A binder at this site has to cover nonpolar patches on a mostly helical surface while accommodating the charged and polar side chains around them. Burying the former releases ordered water, whereas burying the latter is costly unless they find partners. The target is the S23 ribosomal protein from Saprospira, possibly a single domain of it, and the binder is a 113-residue nanobody. All structures and changes in binding described here come from computation, and none was checked by experiment.

Target sequence: MAYPNFKQSLVWQKTAGFCKALQLGLNSCEQSWYKDSLLLTASRAVNQVALGQEQFHKMAQEQYLLDARQSLSECRSMLALGLELQLLGPNIQEELEAKANEAAAVLYGLVKHLRKQSAAN

Starting nanobody: QVQLVESGGGLVQPGRSLRLSCAASGYTISDEFVAWYRQAPGKQRELVASIIDEDFIIYADSVKGRFTISRDNGKNTVYLQMNSLKPEDTAVYYCNVGFDGYWGQGTQVTVSS

The predicted pose of the binder on its target:
């Protein structure tokens, strides 16, 4: 059996793209605790997506995707906090939030798709 | 049983428009992920546009403002309106439904003087 190539999936690409956007957008942030925490949380979402793509059973895939979306929600909370603490400018925060929302939409869309396949009986 | 039939490709001059269609049968596309991908010779297939569900649309940066994805649930058909075409848009365009589920055969779009 060949190993799945999660890098070719849209869900991985959008989640990884958010992580890349975070790295670029946080480049000038001098508060290491904020930058490191946010990047670590975003990378967890990327890893959860990859783990989900490696599952043989779609039920197991769904839980990894839900965990990934939870990590993205944490990132969105951290982005809002960054604006409140003046660690991010409003334009950068808005841009990063839009990327997070794209990734979350793809994740939830895939979860809805998997649930429809499981409910067909 | 499931069929995706793409049409509307062709040879056009830069600056012109084309409308691609993807008619689905044996599968209902409402509430479903639908997308257009393209693949130019020697390049990897790339996402052009997608409707994730009823409320969320994603475009590749290279086509934003020029291309519009839409669907007609009554005709079970996905469209890609391509305006202001450039030579860089030359590729085989593929319709995709259900994430990894179903793919069309592809339709060639060639933009050349």
């Amino acid at each position: 059996m060949a190993y799945p190539n999660f890098k070719q999936s849209l869900v991985w690409q959008k989640t990884a793209g958010f992580c890349k956007a975070l790295q670029l957008g946080l480049n000038s942030c001098e508060q290491s605790w904020y930058k490191d925490s946010l990047l670590l949380t975003a990378s967890r979402a990327v890893n959860q997506v990859a783990l989900g793509q490696e599952q043989f059973h779609k039920m197991a895939q769904e839980q990894y995707l839900l965990d990934a979306r939870q990590s993205l929600s944490e990132c969105r909370s951290m982005l809002a906090l960054g604006l409140e603490l003046q660690l991010l400018g409003p334009n950068i925060q808005e841009e990063l939030e839009a990327k997070a929302n794209e990734a979350a939409a793809v994740l939830y869309g895939l979860v809805k798709h998997l649930r429809k396949q499981s409910a067909a009986n | 049983q499931v069929q995706l039939v793409e049409s509307g490709g062709g040879l056009v001059q830069p600056g012109r428009s084309l409308r691609l269609s993807c008619a689905a049968s044996g599968y209902t596309i409402s509430d479903e992920f639908v997308a257009w991908y393209r693949q130019a010779p020697g390049k990897q297939r790339e996402l052009v546009a997608s409707i994730i569900d009823e409320d969320f649309i994603i475009y590749a940066d290279s086509v934003k403002g020029r291309f519009t994805i839409s669907r007609d649930n009554g005709k079970n058909t996905v469209y890609l309106q391509m305006n202001s075409l450039k030579p860089e848009d030359t590729a085989v365009y593929y319709c995709n439904v259900g994430f990894d589920g179903y793919w069309g055969q592809g339709t060639q779009v060639t933009v050349s003087s």

Numbering runs sequentially along each chain, with no antibody scheme. Every mutation is in the nanobody, and each step is built on, and compared with, the best design so far.

## Step 1: Positions 32 and 56

Glu32→Asp in CDR1 is paired with Phe56→Tyr in CDR2. Glu32 hydrogen-bonds to target His113 and forms a salt bridge with target Lys116, while Phe56 rests against target Glu102 and Ala105. Predicted affinity rises, and both mutations are carried forward.

Asp32 gives up the salt bridge but keeps its bond to His113 and now lies against that residue. Tyr56 adds a hydrogen bond to the Glu102 backbone, and the backbone of nanobody Ser30 engages Lys116. Either mutation could account for the gain.

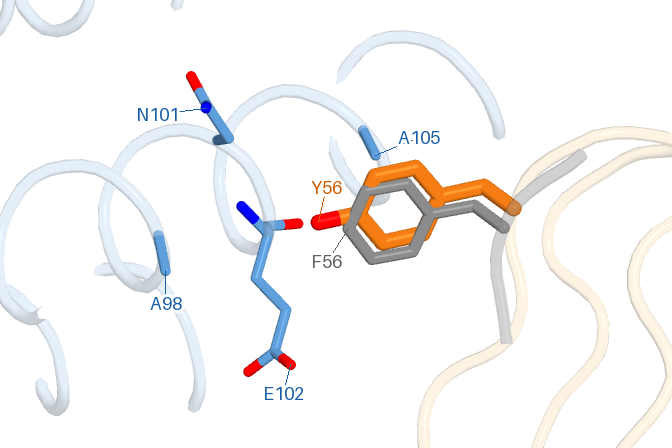
Phe56→Tyr beside target Asn101, Glu102 and Ala105, with the old side chain in gray, the new one in orange and target residues in blue. In every panel, a dashed line is a polar contact in that particular model; the text counts only contacts that most of the models share.

## Step 2: Positions 52 and 100

Ile52→Phe alters a CDR2 contact with target Val106, and Asp100→Leu a CDR3 residue that only grazes target Ser9 and Gln53. The variant is much less likely to bind, by the model, and is dropped. No reliable pose emerges. The ring may be too bulky beside Val106, although the loss of Asp100 could also matter.

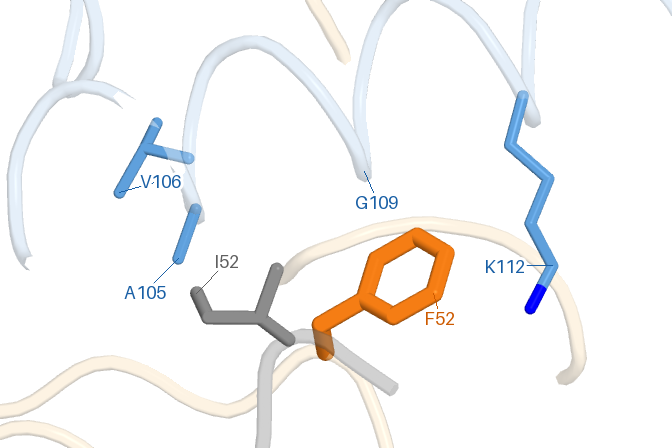
Ile52→Phe near target Ala105, Val106 and Gly109.

## Step 3: Position 32

Asp32→Pro replaces the carboxylate that bonds to target His113. The result is expected to be a weaker binder, so Asp32 stays. Proline touches target Lys112, His113 and Lys116, but its side chain cannot hydrogen-bond. Nanobody Asp31 gains a salt bridge to Lys116 as Ser30 loses its backbone bond there, which apparently does not compensate.

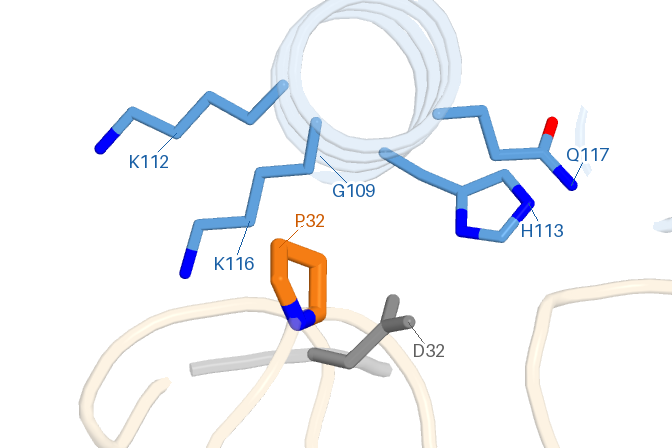
Asp32→Pro near target Lys112, His113 and Lys116.

## Step 4: Positions 52 and 58

Ile52→Tyr and Ile58→Lys change two CDR2 residues, the first lying against target Val106 and the second against target Lys14 and Glu102. Predicted affinity falls sharply, and neither is kept. The model cannot place this variant with confidence. Crowding by the ring and repulsion between Lys58 of the nanobody and Lys14 of the target are both plausible causes.

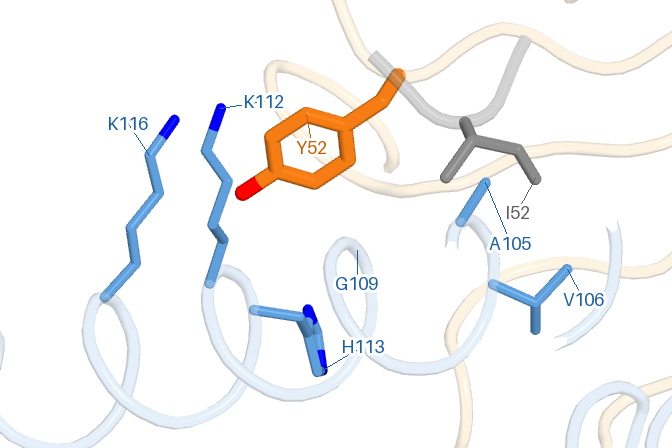
Ile52→Tyr near target Ala105, Val106, Gly109 and Lys112.

## Step 5: Positions 32, 52 and 100

Asp32→Leu, Ile52→Phe and Asp100→Asn are made together. The original residues respectively bond to target His113, contact target Val106, and brush target Ser9 and Gln53. This variant scores far below the best design so far, has no dependable pose and is discarded. An aromatic residue at 52 is common to steps 2, 4 and 5, which casts suspicion on it, though it is never tested alone.

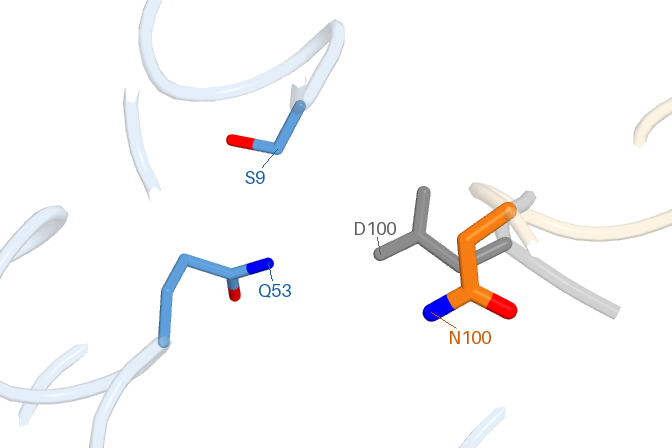
Asp100→Asn near target Ser9 and Gln53, with the variant superimposed on the earlier design's pose.

## Step 6: Position 101

Gly101→Glu adds a side chain at a CDR3 position with no lasting target contact. The mutation is predicted to strengthen binding and is carried forward.

Glu101 forms a salt bridge with target Lys58, hydrogen-bonds to target Gln117 and lies against target His113. Nanobody Asp32 also gains a salt bridge to target Lys116. Glutamate probably has the reach and charge to use polar partners that glycine leaves unengaged.

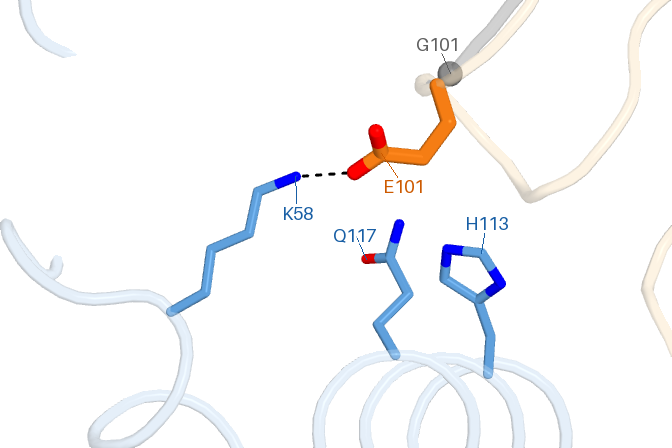
Gly101→Glu among target Lys58, His113 and Gln117.

## Step 7: Position 102

Tyr102→Phe removes the hydroxyl from a CDR3 residue in marginal contact with target Gln117. Predicted affinity is essentially unchanged, and tyrosine is retained. Phe102 makes no persistent contact, suggesting that the hydroxyl contributes little in this design.

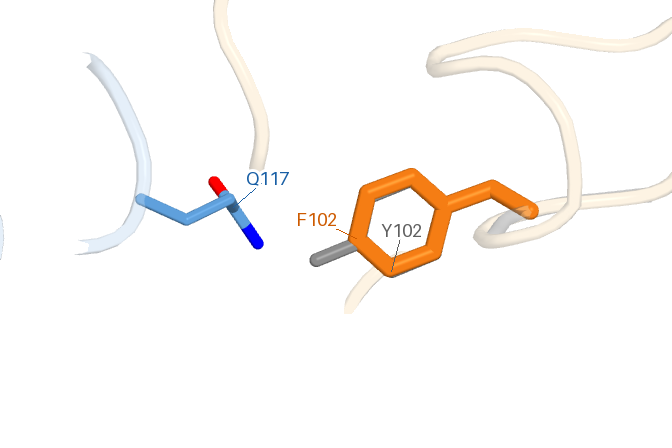
Tyr102→Phe near target Gln117.

## Step 8: Position 58

Ile58→His puts a polar ring where isoleucine lies against target Lys14 and Glu102. The variant is less likely to bind, by the model, and is set aside. His58 hydrogen-bonds to Glu102 but leaves Lys14, and nanobody Tyr56 loses its contacts with Glu102. Although nanobody Phe99 reaches target Val11, the new interactions seem not to repay the lost packing.

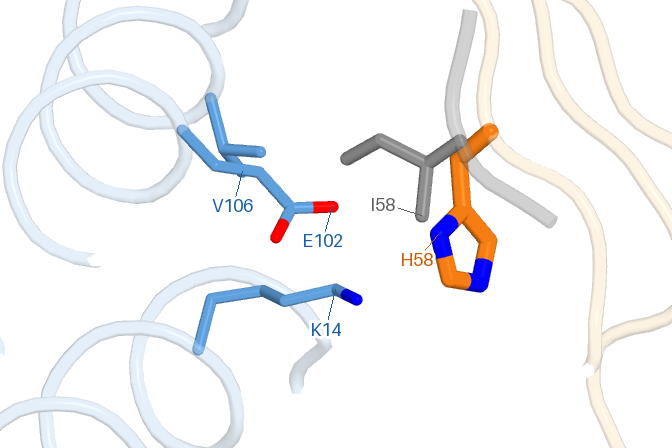
Ile58→His near target Lys14, Glu102 and Val106.

## Step 9: Positions 30 and 58

Ser30→Asp changes a CDR1 residue whose backbone bonds to target Lys116, and Ile58→Leu reshapes the contact with target Lys14 and Glu102. The pair scores about level with the best design so far and is not adopted. Asp30 keeps the bond, which needs no particular side chain. Leu58 holds only Glu102, but its similar size and nonpolar character probably make it a tolerable substitute.

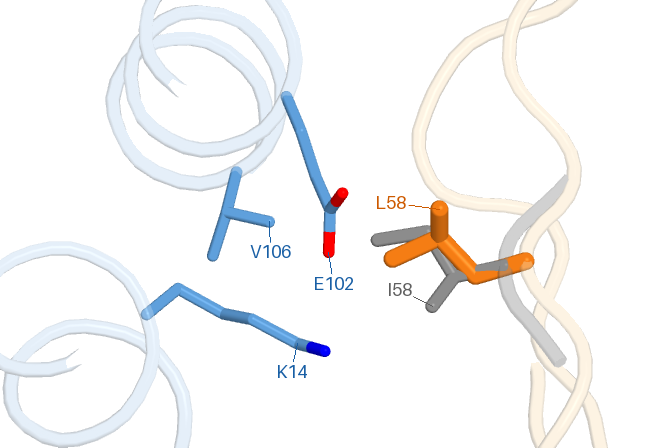
Ile58→Leu near target Lys14, Glu102 and Val106.

## Step 10: Positions 56 and 99

Tyr56→Phe removes the hydroxyl at the contact with target Glu102 and Ala105. Phe99→Leu shrinks a CDR3 residue covering target Gly109, Leu110 and His113. Together they are predicted to weaken binding, and neither is kept.

Phe56 still packs but lacks the bond to the Glu102 backbone. Leu99 touches target Leu10 and Leu110, leaving Gly109 and His113, and nanobody Asp53 loses a salt bridge to target Lys112. Reduced coverage of the helix may contribute, but the effects cannot be separated.

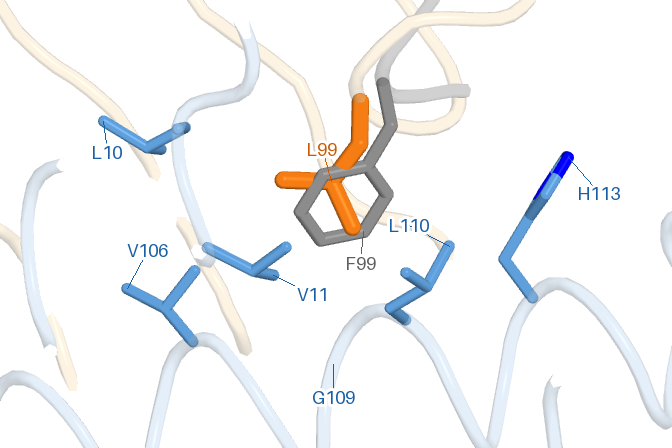
Phe99→Leu near target Leu10, Gly109, Leu110 and His113.

## Step 11: Positions 32 and 102

Asp32→Thr replaces the partner of target His113 and Lys116, while Tyr102→Gln alters a faint contact with target Gln117. This is expected to be a much weaker binder and is dropped. Thr32 only skims Lys116, and Gln102 finds no stable partner. Nanobody Glu101 also loses its salt bridge to target Lys58 and its packing against His113, so the disruption appears to spread through the polar network.

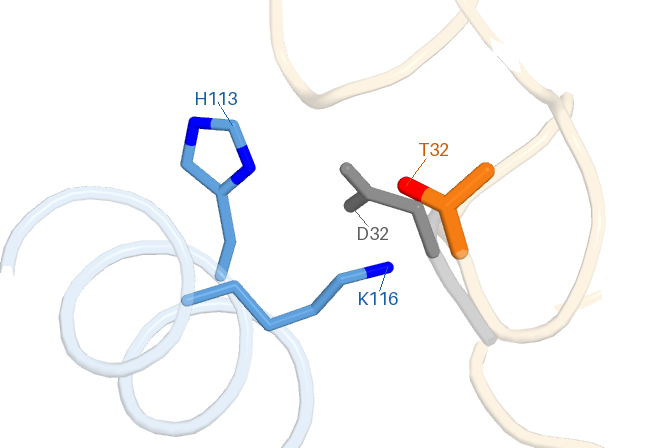
Asp32→Thr near target His113 and Lys116.

## Step 12: Position 98

Gly98→Val adds a branched side chain to a CDR3 residue whose backbone bonds to target His113. Predicted affinity falls steeply, so glycine stays. Val98 presses against His113 in place of that bond. In CDR1, Thr28 and Ser30 lose their backbone bonds to target Lys116 and Asp32 loses its salt bridge, while Asp31 gains a backbone bond. The added bulk probably displaces the loops.

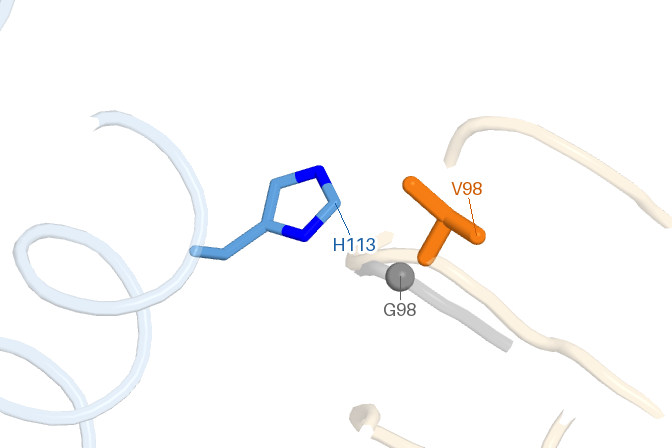
Gly98→Val beside target His113.

## Step 13: Positions 32, 33 and 53

This step combines Asp32→Thr, Phe33→Tyr and Asp53→Phe. Asp32 engages target His113 and Lys116, Phe33 touches target Leu10, and Asp53 in CDR2 pairs with target Lys112. The combination scores below the best design so far and is not retained.

Tyr33 stays on Leu10, Phe53 meets target Tyr108, and Thr32 keeps just a slight contact with Lys116. Several hydrogen bonds from nanobody Thr28, Ser30 and Tyr56 disappear. The aromatic contact seemingly cannot offset the polar losses.

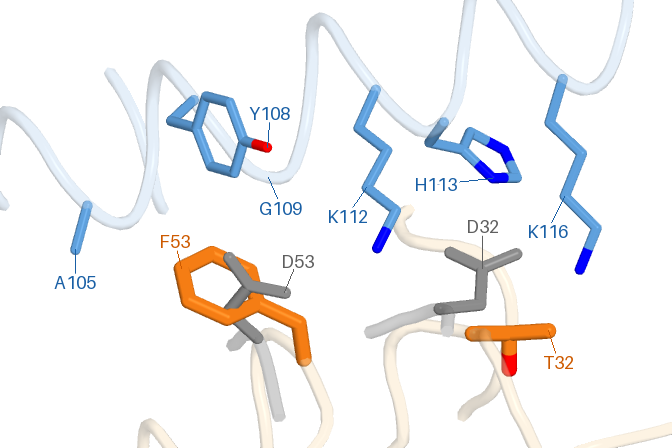
Asp53→Phe and Asp32→Thr near target Tyr108, Lys112, His113 and Lys116.

## Step 14: Position 32

Asp32→Glu lengthens the acidic side chain that engages target His113 and Lys116. Predicted affinity falls, and aspartate is kept. Glu32 preserves the hydrogen bond and salt bridge, but neither it nor nanobody Glu101 packs against His113, and nanobody Thr28 and Ser30 release Lys116. The shorter acid probably lets CDR1 sit closer, which suggests that it contributed in step 1.

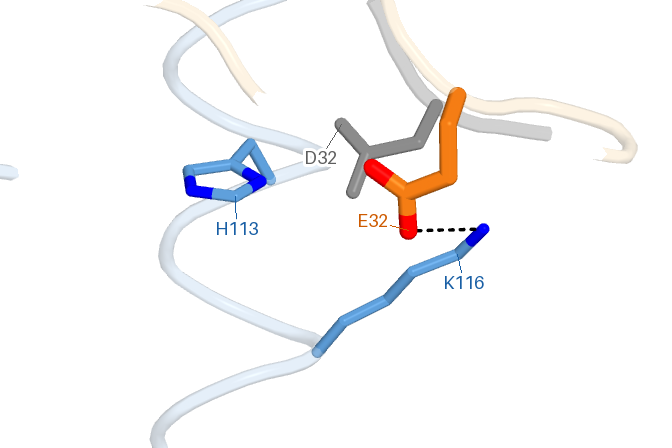
Asp32→Glu near target His113 and Lys116.

## Step 15: Positions 28, 98 and 99

Thr28→Gln, Gly98→Ser and Phe99→Ser are introduced together. The backbones of Thr28 and Gly98 bond to target Lys116 and His113 respectively, and Phe99 covers target Gly109, Leu110 and His113. By the model, the variant is far less likely to bind, and it is discarded. Its placement is uncertain. Losing the ring at 99 and adding a side chain at 98 could each be responsible.

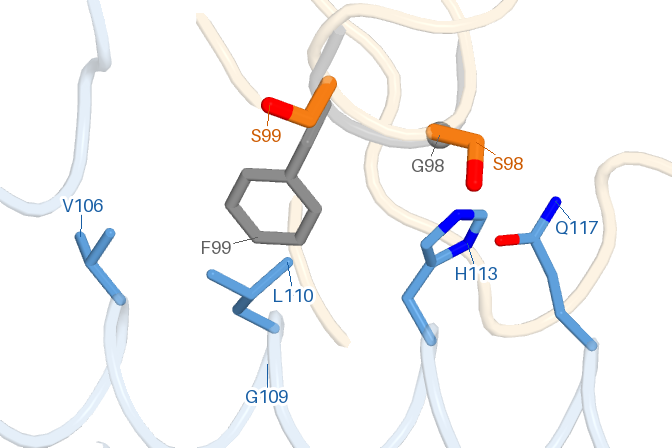
Phe99→Ser and Gly98→Ser near target Gly109, Leu110 and His113, with the variant overlaid on the earlier design's pose.

## Step 16: Position 99

Phe99→Tyr adds a hydroxyl to the ring lying on target Gly109, Leu110 and His113. Predicted binding holds roughly steady, and phenylalanine remains. Tyr99 keeps these contacts and hydrogen-bonds to the backbone of target Val106 and Leu110, while nanobody Glu101 stops packing against His113. The new bonds may merely repay that loss and the cost of taking the hydroxyl out of water.

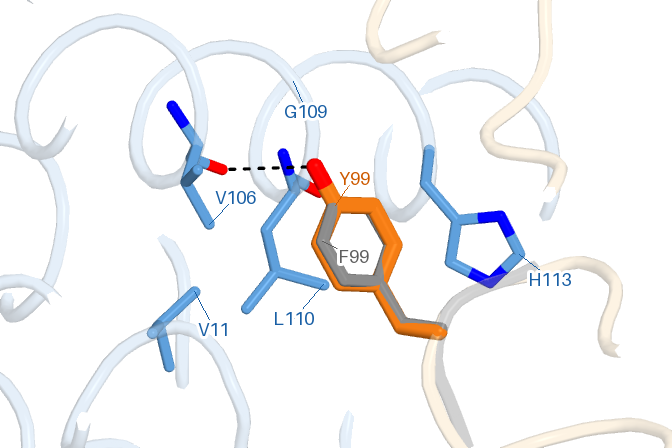
Phe99→Tyr near target Val106, Gly109, Leu110 and His113.

## Step 17: Positions 27 and 32

Tyr27→Asn and Asp32→Ser both lie in CDR1, facing target His113 and Lys116, which Tyr27 touches lightly and Asp32 bonds to. The pair is predicted to weaken binding and is dropped. Asn27 has no consistent contact, Ser32 hardly reaches Lys116, and nanobody Ile52 leaves target Val106. Like threonine, serine appears unable to stand in for the carboxylate, though Asn27 may share the cost.

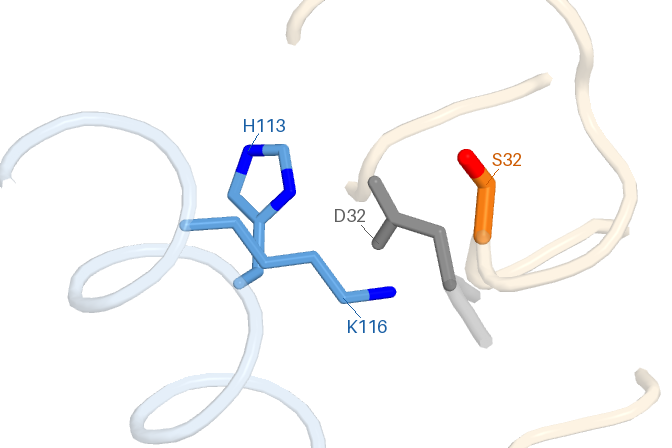
Asp32→Ser near target His113 and Lys116.

## Step 18: Position 98

Gly98→His places a ring where the nanobody backbone bonds to target His113. The variant scores far below the best design so far and is not kept. No convincing pose is found. Together with the valine result, this suggests that there is little room for a side chain here.

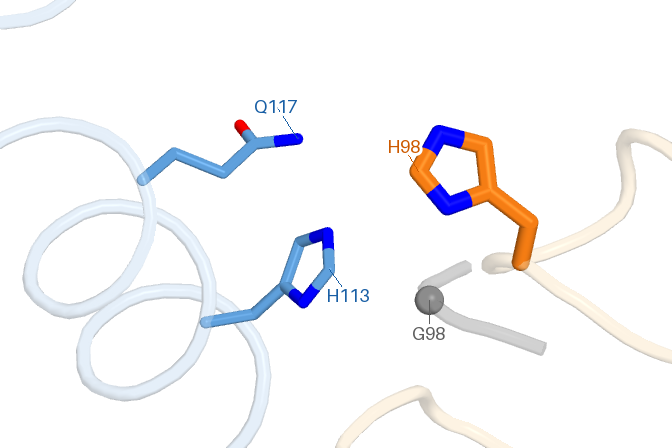
Gly98→His near target His113 and Gln117.

## Step 19: Positions 33, 56 and 58

Phe33→Val, Tyr56→Thr and Ile58→Leu are combined. Phe33 touches target Leu10, Tyr56 engages target Glu102 and Ala105, and Ile58 lies against target Lys14 and Glu102. The result is expected to be a stronger binder, and all three mutations are carried forward.

Val33 meets target Gly109, Thr56 keeps Ala105, and Leu58 adds Leu10 to the contacts isoleucine made. Nanobody Phe99 extends to target Leu10 and Val11, and nanobody Tyr27 settles against target Lys116. Nanobody Leu47 leaves Leu10, and the salt bridges from Asp32 and Asp53 are lost. Smaller side chains may allow the nonpolar surface to repack more closely, but no single mutation can be credited.

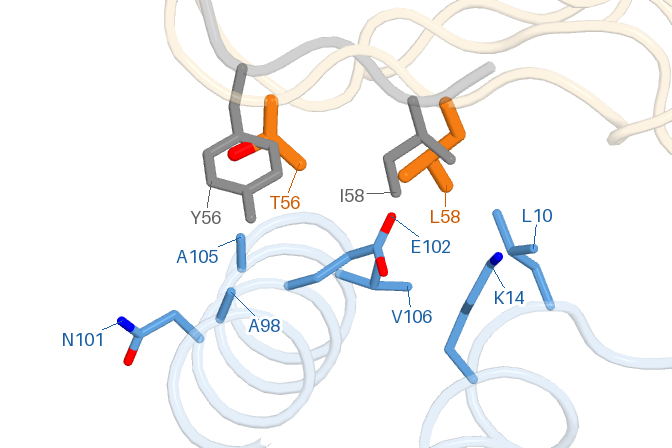
Ile58→Leu and Tyr56→Thr near target Leu10, Lys14, Glu102 and Ala105.

## The resulting design

The design from step 19 is the best overall. It has a confidently modelled interface and is predicted to bind much more strongly than the starting nanobody, from which it differs by Glu32→Asp, Phe33→Val, Phe56→Thr, Ile58→Leu and Gly101→Glu.

Final sequence: QVQLVESGGGLVQPGRSLRLSCAASGYTISDDVVAWYRQAPGKQRELVASIIDEDTILYADSVKGRFTISRDNGKNTVYLQMNSLKPEDTAVYYCNVGFDEYWGQGTQVTVSS

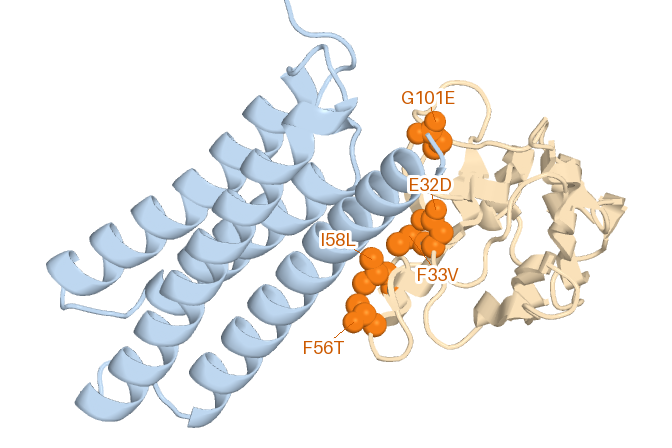
The whole final complex, with the target in pale blue, the nanobody in pale orange and side chains that differ from the start as orange spheres.

The predictions favor short or well-fitted nonpolar groups over the target's hydrophobic patch. An aromatic ring at nanobody position 99 suits it, with phenylalanine covering target Leu10, Val11, Val106, Gly109 and Leu110. Ile52 sits on target Ala105 and Val106, and an aliphatic residue at 58 meets target Lys14 and Glu102. The smaller Val33 and Thr56 are favored in combination with Leu58.

At the polar edge, the predictions favor acids of particular lengths: aspartate at nanobody position 32 for target His113, and glutamate at 101 for target Lys58 and His113. Nanobody Tyr27 and the Thr28 backbone hold target Lys116, while Tyr102 bonds to target Gln117, although phenylalanine there scored similarly in an earlier design.

The predictions disfavor replacing Gly98, lengthening or neutralizing Asp32, and putting histidine at 58. Aromatic residues at 52, lysine at 58 and nonaromatic residues at 99 also look best avoided, though these appear only alongside other mutations. In these models, an extra hydrogen bond helps little when it costs close packing nearby.